How does a protein grip a surface where greasy and aromatic side chains lie beside charged ones? It has to cover the nonpolar patches without stranding the charges and backbone groups that water would otherwise satisfy. That is the problem posed by our target, a MoaD family protein from Caldisericota, and our binder is a nanobody. The structures and binding changes here all come from computation, with no measurement to confirm them.

The target sequence is: MAHVKIKMYATIREKFKEGEVEIDAETVIDAIKKMVEKYPILRDEVLNENGSLKNDYIYLLNGRNVEFLEKGNTPLKDGDKISIFPPVAGG

The starting nanobody is: QVQLQESGGGLVQAGGSLRLSCAASGSIYRIYIMGWYRQAPGKQRELLASIDYYGDTDYADSVKDRFTISRDNAKNTVYLQINSLKPEDTAVYYCNSFAVRSKYDYGWYWGQGTQVTVSS

Modelled complex:
């Protein structure tokens, strides 16, 4: 178990004014699932219906996109920061 | 592309202060995270401070009493006020940014760096 911070951006932040949550978890996906259990309003904002990470979202661990790590199974360490960005319209 | 340009470095006496600036330019929808790093000769690059679009800041313990990060979202510019400078603060200071240009075009961008030299 690692004590980590999850920060949420853009439209997620607009729906969840606190903008960040502290969670004890073992992996990136574990941390996000625990956050959703604590704050159900976030379920459809940060995860697919089946509980997986959303393909068109950006999940950063300490600034690195988890797609270049072990994705949701990426292990956490104390003091880690997860950042979640929804897709951007336009472009 | 997104280009970052640092400024405000130079030679300063110990105990002095400098204000570093980093302006982002290019085709930018939004910059969500901006940060300051430094690298002294023979050392690894270290994170000093970061600030997000909403104003939330994070500091390295070694500098949190002396350094202050801020940003101007309208100008896509981040600042680092560095006070009570010591010779060990001598380094090249770099900014970086997590910037979004479009739906499928986003990532980290780095500046070229600005030299800060602190004399005793």

Numbering runs sequentially along each chain, not by an antibody scheme. The target offers Y9, I58, L60 and F85 on its strands and V88 on a loop, along with the positive charges of K7, R13 and K81. Each round makes its swaps in the parent sequence, the best design up to that point, and is judged against it.

To begin, what effect do S50L, D52E and K103S have on affinity for the target?

Prediction: Affinity decreases sharply. In the parent, the binder's CDR2 residue D52 forms a salt bridge with target K7 and rests against target Y9, while S50 and K103 only graze the target. Glutamate keeps the charge but may reach too far. The variant has no reliable pose, so this remains a guess, and the parent stays.

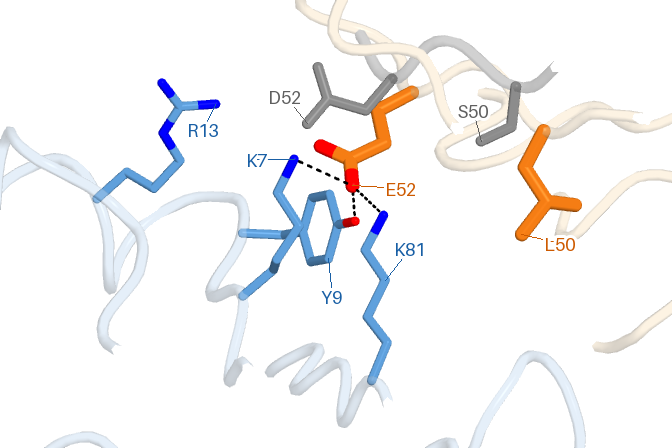
D52E and S50L near target K7, Y9, R13 and K81, with old side chains gray, new ones orange and target residues blue. In every panel, a dashed line is a polar contact in that particular model; the discussion ignores those that don't recur across predictions.

May I ask whether Y29D, F98Y and Y106W are bad news for binding?

Prediction: Yes, very bad news. The binder's Y29, in CDR1, covers target V88. In CDR3, F98 lies against target I58, L60 and F85, and Y106 against I58. A charge, a hydroxyl or a larger ring could each upset these nonpolar contacts, but no trustworthy pose emerges to tell us which.

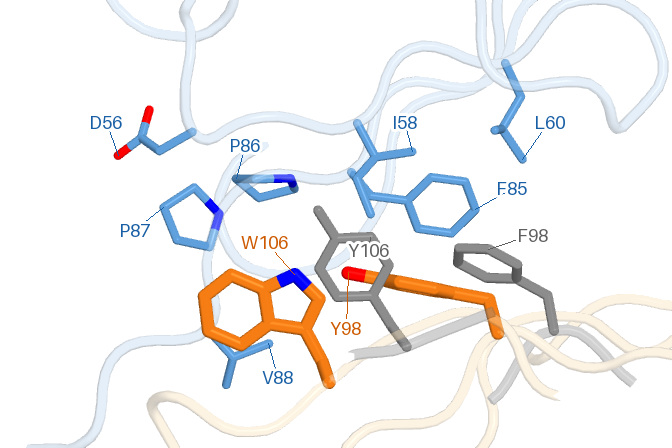
F98Y and Y106W beside target I58, L60, F85 and V88.

Would Y54E, S102L and W108V hurt how this binder sticks?

Prediction: Yes, they should hurt. The binder's Y54 lies against target Y9 and R13 and hydrogen-bonds to the backbone of A10. Its W108 both touches target G63 and bonds to that backbone, while S102 has no steady partner. Losing two aromatic rings plausibly explains the drop, though the variant's placement is uncertain.

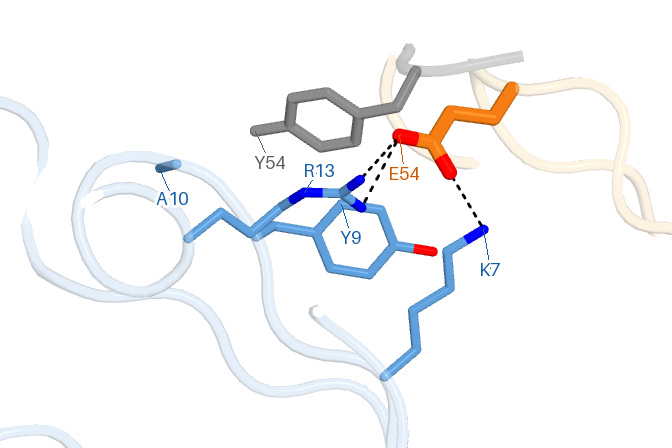
Y54E beside target Y9, A10 and R13.

Is binding preserved with Y29F and S102A?

Prediction: Preserved and improved. The binder's F29 covers target V88 as tyrosine did, so that contact needs no hydroxyl, and A102 now brushes the same valine. Elsewhere, binder Y104 meets target D56, and binder Y106 gains hydrogen bonds to the backbone of target P86 and V88. Perhaps CDR3 settles more closely. Both swaps enter the parent sequence.

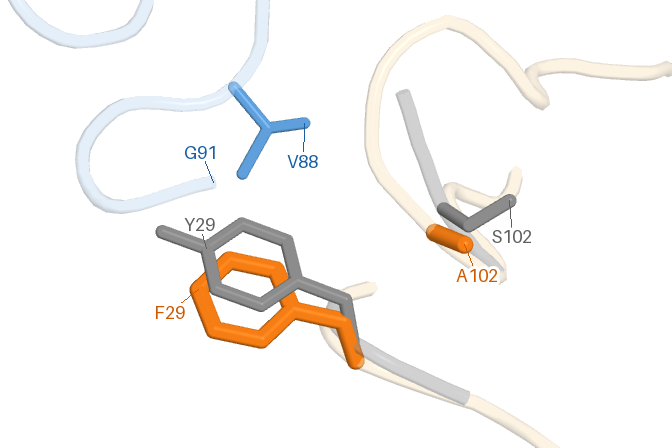
Y29F and S102A near target V88 and G91.

True or false: Y54F and F98Y would cost the binder some of its binding.

Prediction: True, and a great deal is lost. One hydroxyl leaves binder position 54, probably taking the bond to target A10 with it. Another arrives at 98, among target I58, L60 and F85, which offer it no polar side chain. Either could be costly, and the model cannot place the variant with confidence.

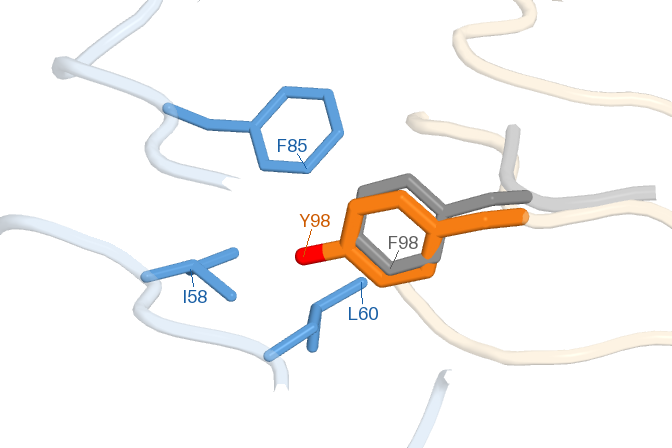
F98Y, laid onto the parent's pose, beside target I58, L60 and F85.

How does affinity respond to Y54R, A102V and Y106K?

Prediction: Affinity decreases steeply. Arginine at binder position 54 would face the like charge of target R13. Lysine at 106 replaces a ring that covers target I58 and V88 and bonds to nearby backbone, and valine adds bulk at 102. Without a dependable pose, these are only suspects.

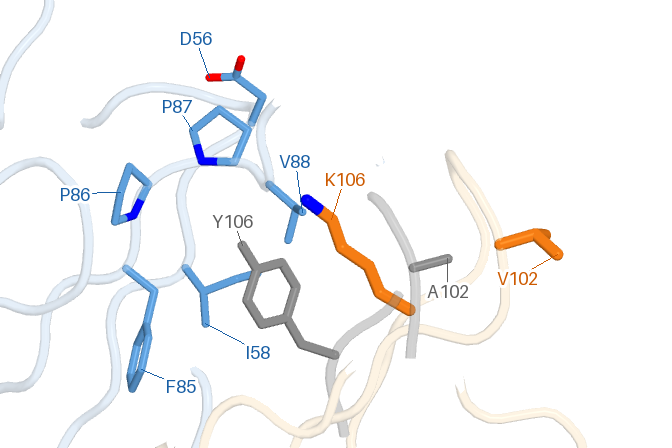
Y106K and A102V near target I58, P86 and V88.

Are I33W, A102I and K103S bad news for the binder?

Prediction: No, neither good nor bad. The binder's larger W33 reaches target F85 as well as Y9, while positions 102 and 103 lose their light touch on V88. The binder shifts, bringing its Y37 to target G63 and its L47 to N62, but pulling its F29 off V88 and its Y32 off Y9 and F85. Gains and losses seem to cancel, and the parent is kept.

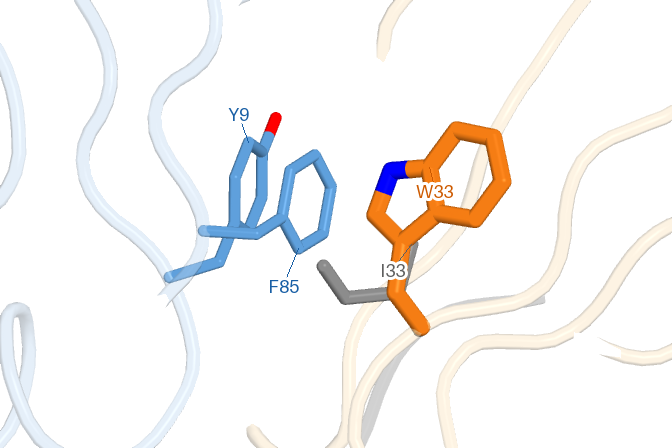
I33W beside target Y9 and F85, with the old binder laid onto the new pose.

Would F29L and Y54W weaken the grip?

Prediction: Yes, severely. Leucine offers target V88 less surface than the binder's F29 does. Tryptophan keeps position 54 aromatic, but its hydrogen-bond donor sits elsewhere and might miss the backbone of target A10. No convincing pose is available to check either idea.

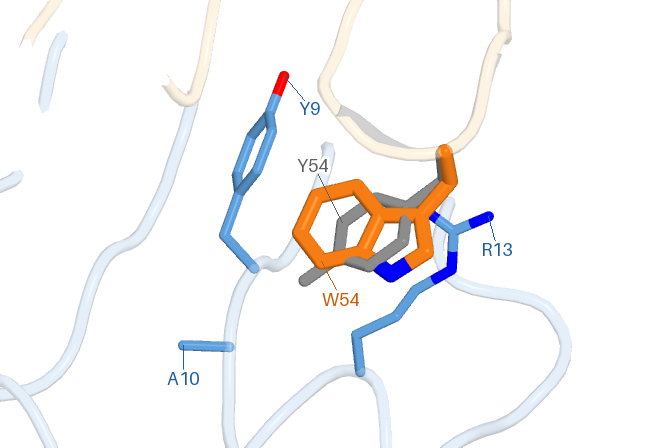
Y54W, laid onto the parent's pose, beside target Y9, A10 and R13.

Does binding survive in the variant with F29L, Y54V and Y106L?

Prediction: No, it is greatly reduced. The binder's L29 leaves target V88 and only skims G90 and G91. V54 keeps target R13 but loses Y9 and the bond to A10. L106 keeps target I58 but loses V88 and both backbone bonds. Binder Y32 picks up V88, apparently too little to repay what three smaller side chains give up.

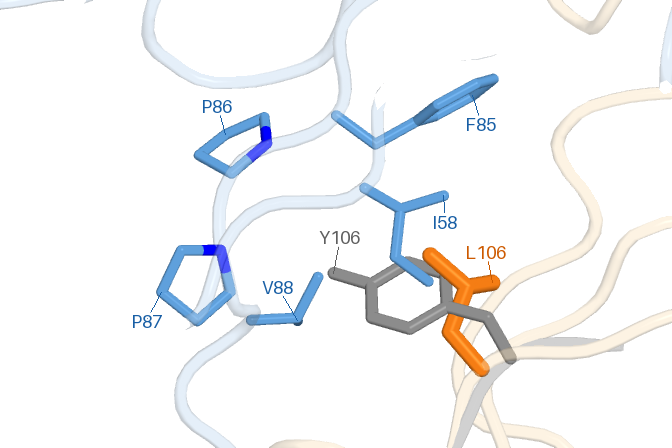
Y106L near target I58, P86 and V88.

True or false: I33L and D52E would cost the binder some of its hold.

Prediction: True, much of it is lost. Both swaps look mild, one moving a branch and the other adding a methylene. Yet the binder's I33 and D52 both lie against target Y9, and D52 also pairs with K7. Exact shape may matter here, although the variant's pose is too uncertain to show it.

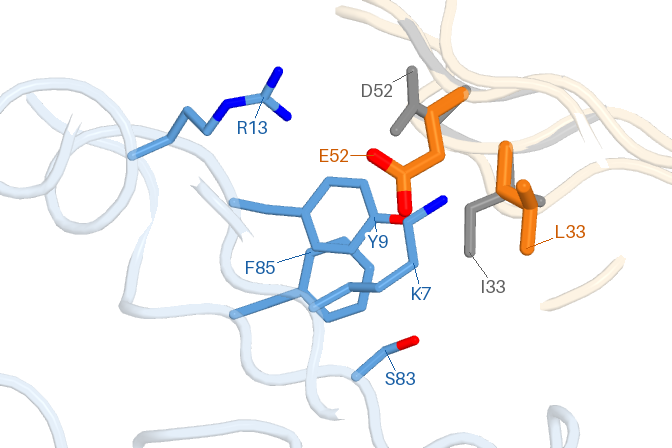
D52E and I33L, laid onto the parent's pose, near target K7, Y9 and F85.

What do Y54I and D58S do to affinity?

Prediction: Affinity decreases greatly. The binder's I54 would have no side-chain donor for the backbone of target A10, and S58 no charge for the salt bridge with target K81. Two polar links are thus at risk together, and no reliable pose is found.

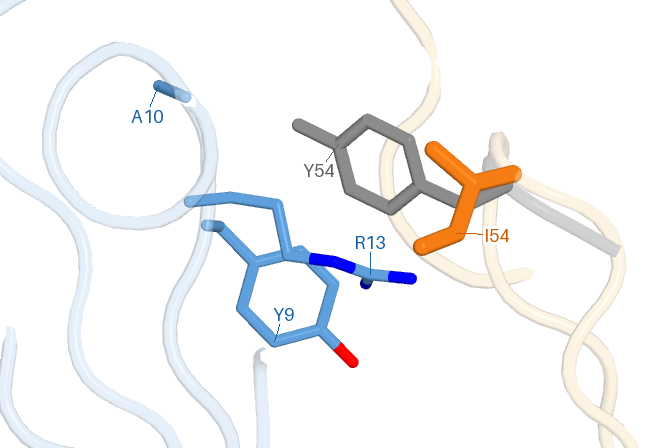
Y54I, laid onto the parent's pose, beside target Y9, A10 and R13.

May I ask whether Y32R, I33V and Y106R spell trouble for binding?

Prediction: Yes, serious trouble. The binder's Y32 covers target Y9, A10 and F85, its I33 also meets Y9, and its Y106 covers I58 and V88. Two charges and a shorter side chain probably suit these largely nonpolar surfaces poorly, though the new contacts cannot be resolved.

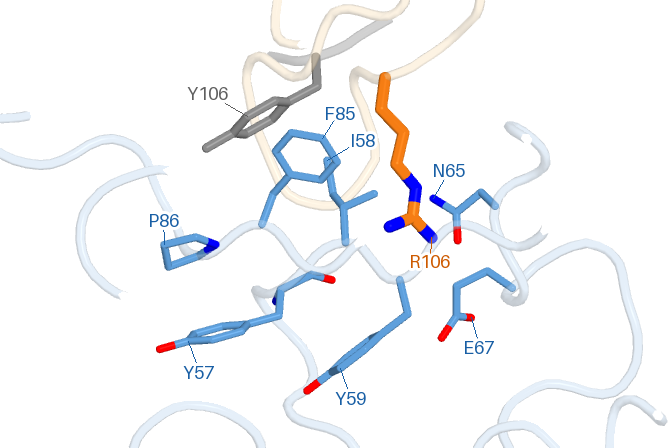
Y106R, laid onto the parent's pose, near target I58, N65 and F85.

Would D58S, K103P and Y106W hurt how the binder sticks?

Prediction: Yes, badly. Serine again removes the binder's charge opposite target K81. Proline restricts the CDR3 backbone near target V88, and tryptophan may not reproduce the backbone bonds of binder Y106. The pose is doubtful, so the blame stays shared.

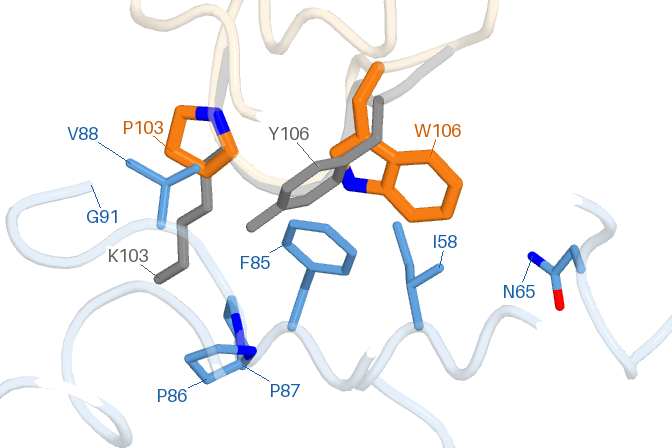
Y106W and K103P, laid onto the parent's pose, near target I58, P86 and V88.

Is binding preserved with Y53I, T57A and D58E?

Prediction: Preserved and improved. The binder's I53 reaches target Y9, where tyrosine had no steady contact. E58 keeps the salt bridge to target K81, and position 57 still has no lasting partner. Binder D52 and Y106 gain hydrogen bonds to target Y9 and N65, respectively, while binder Y32, V100 and Y104 loosen from target A10, V88 and D56. Closer engagement of Y9 may outweigh those losses. All three swaps join the parent sequence.

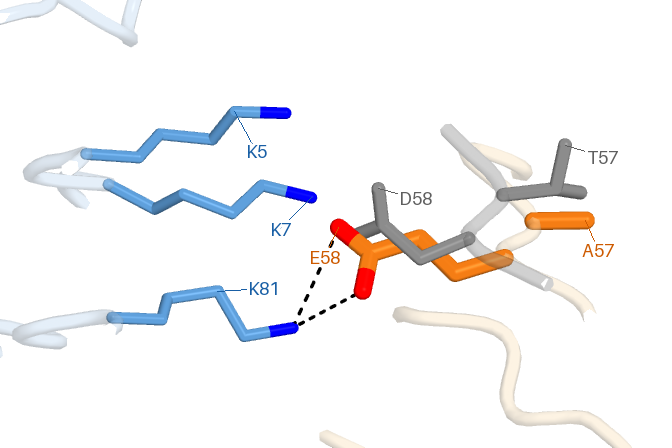
D58E and T57A near target K5, K7 and K81.

True or false: E58I and V100I would cost the binder some binding.

Prediction: True, and the loss is large. The binder's new isoleucine at 58 only grazes target K81, with no salt bridge. I100 sits more firmly on target V88 than valine did, but binder Y106 loses its bond to N65. Even with a repulsion between binder D56 and target E20 gone, the added packing seems a poor trade for those polar links.

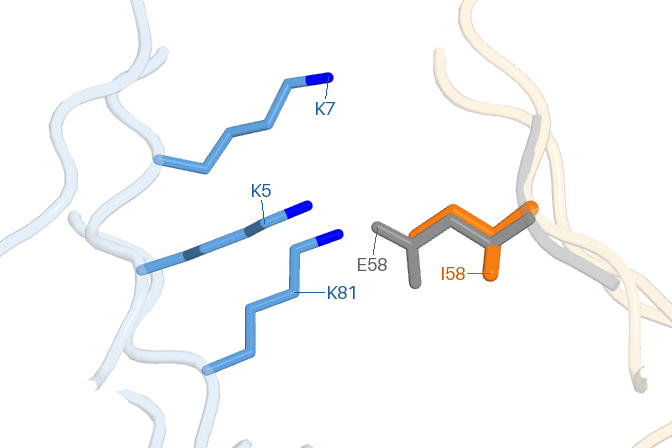
E58I near target K5, K7 and K81.

What is the effect of F29L, Y54F and Y106P on affinity?

Prediction: Affinity decreases sharply. The binder gives up its ring against target V88, the hydroxyl that likely bonds to A10, and the tyrosine that covers I58 and bonds to N65. Proline may also bend CDR3. The variant cannot be placed reliably, so the causes stay entangled.

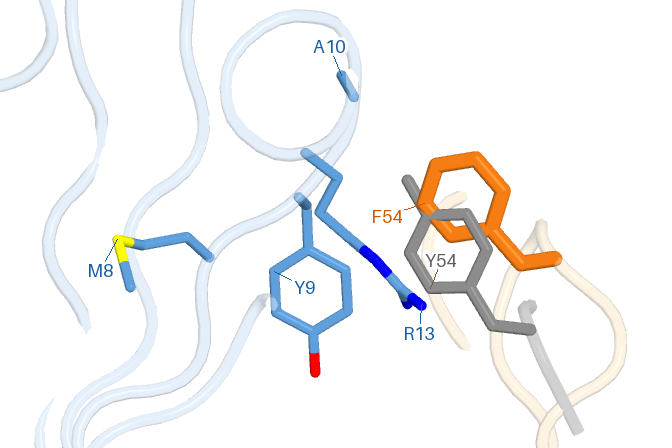
Y54F beside target Y9, A10 and R13.

Are I31V, R101L and D105Y bad news for binding?

Prediction: No, they are good news. None of these binder positions, one in CDR1 and two in CDR3, touches the target steadily before or after, so the contacts do not explain the gain. An effect on loop shape is conceivable. The three swaps are carried into the parent sequence.

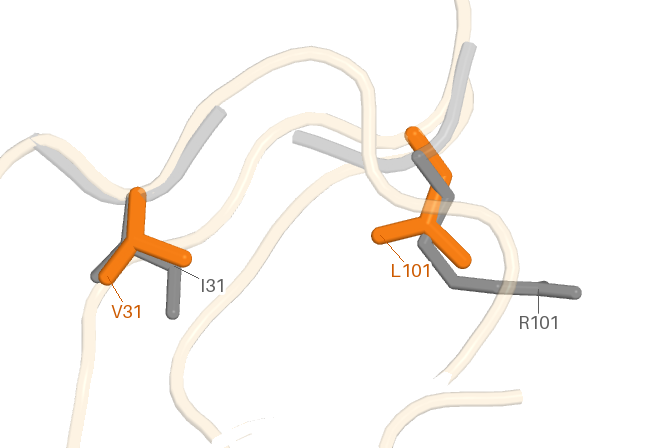
I31V and R101L, with no target residue close enough to be drawn.

Would F98Q and K103R loosen the binder's hold?

Prediction: Yes, considerably. Where the binder's F98 covers target I58, L60 and F85, polar Q98 merely brushes L60 and G63. R103, like the lysine, is marginal near target V88. The pose moves: binder I33 takes over from I53 on target Y9, and binder Y106 gains F85 but loses its bond to N65. Uncovering the greasy patch is the likeliest cause, and the parent stands.

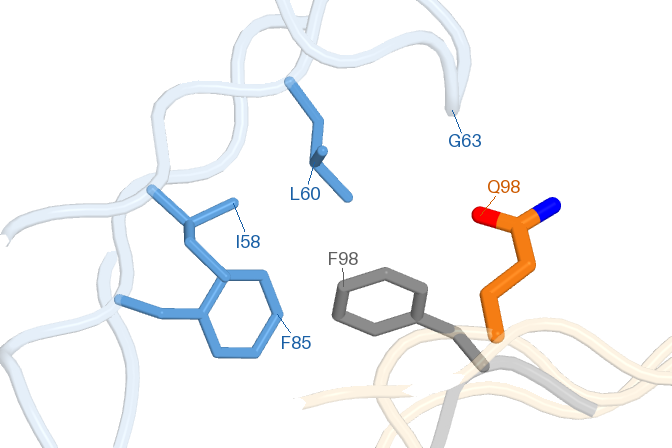
F98Q beside target I58, L60, G63 and F85.

The best design overall therefore carries Y29F, I31V, Y53I, T57A, D58E, R101L, S102A and D105Y. It is predicted to bind far better than the starting nanobody, with moderate confidence in the modelled interface.

Its sequence is: QVQLQESGGGLVQAGGSLRLSCAASGSIFRVYIMGWYRQAPGKQRELLASIDIYGDAEYADSVKDRFTISRDNAKNTVYLQINSLKPEDTAVYYCNSFAVLAKYYYGWYWGQGTQVTVSS

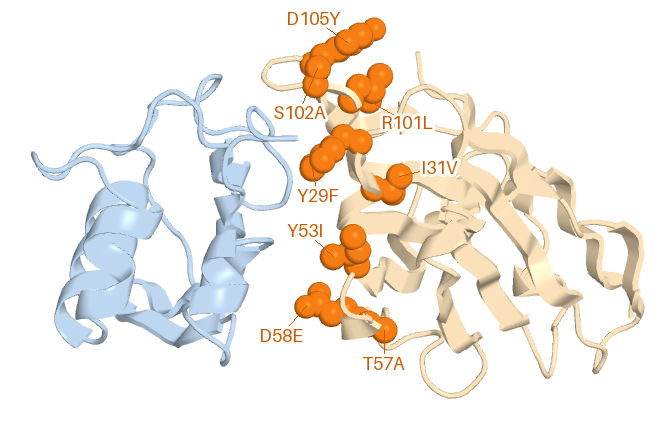
The whole final complex, target pale blue and binder pale orange, with side chains that differ from the start as orange spheres.

So what does this target want? Since no swap is tested alone, the lessons are inferences. The predictions favor phenylalanine at binder position 98 over target I58, L60 and F85, and an aromatic ring at 29 against V88. Around target Y9 they favor the binder's Y32, I53 and Y54. They also favor rings that can hydrogen-bond, with binder Y54, Y106 and W108 reaching target A10, N65 and G63, respectively. The target's positive charges call for acids on the binder: D52 for K7, D56 for K7 and R13, and glutamate or aspartate at 58 for K81.

The predictions argue against replacing the binder's Y54 or Y106, even with another aromatic, and against adding polarity at 98, lengthening D52 or removing the charge at 58. They leave more freedom at binder positions such as 31, 57, 101 and 105, which make no steady contact with the target.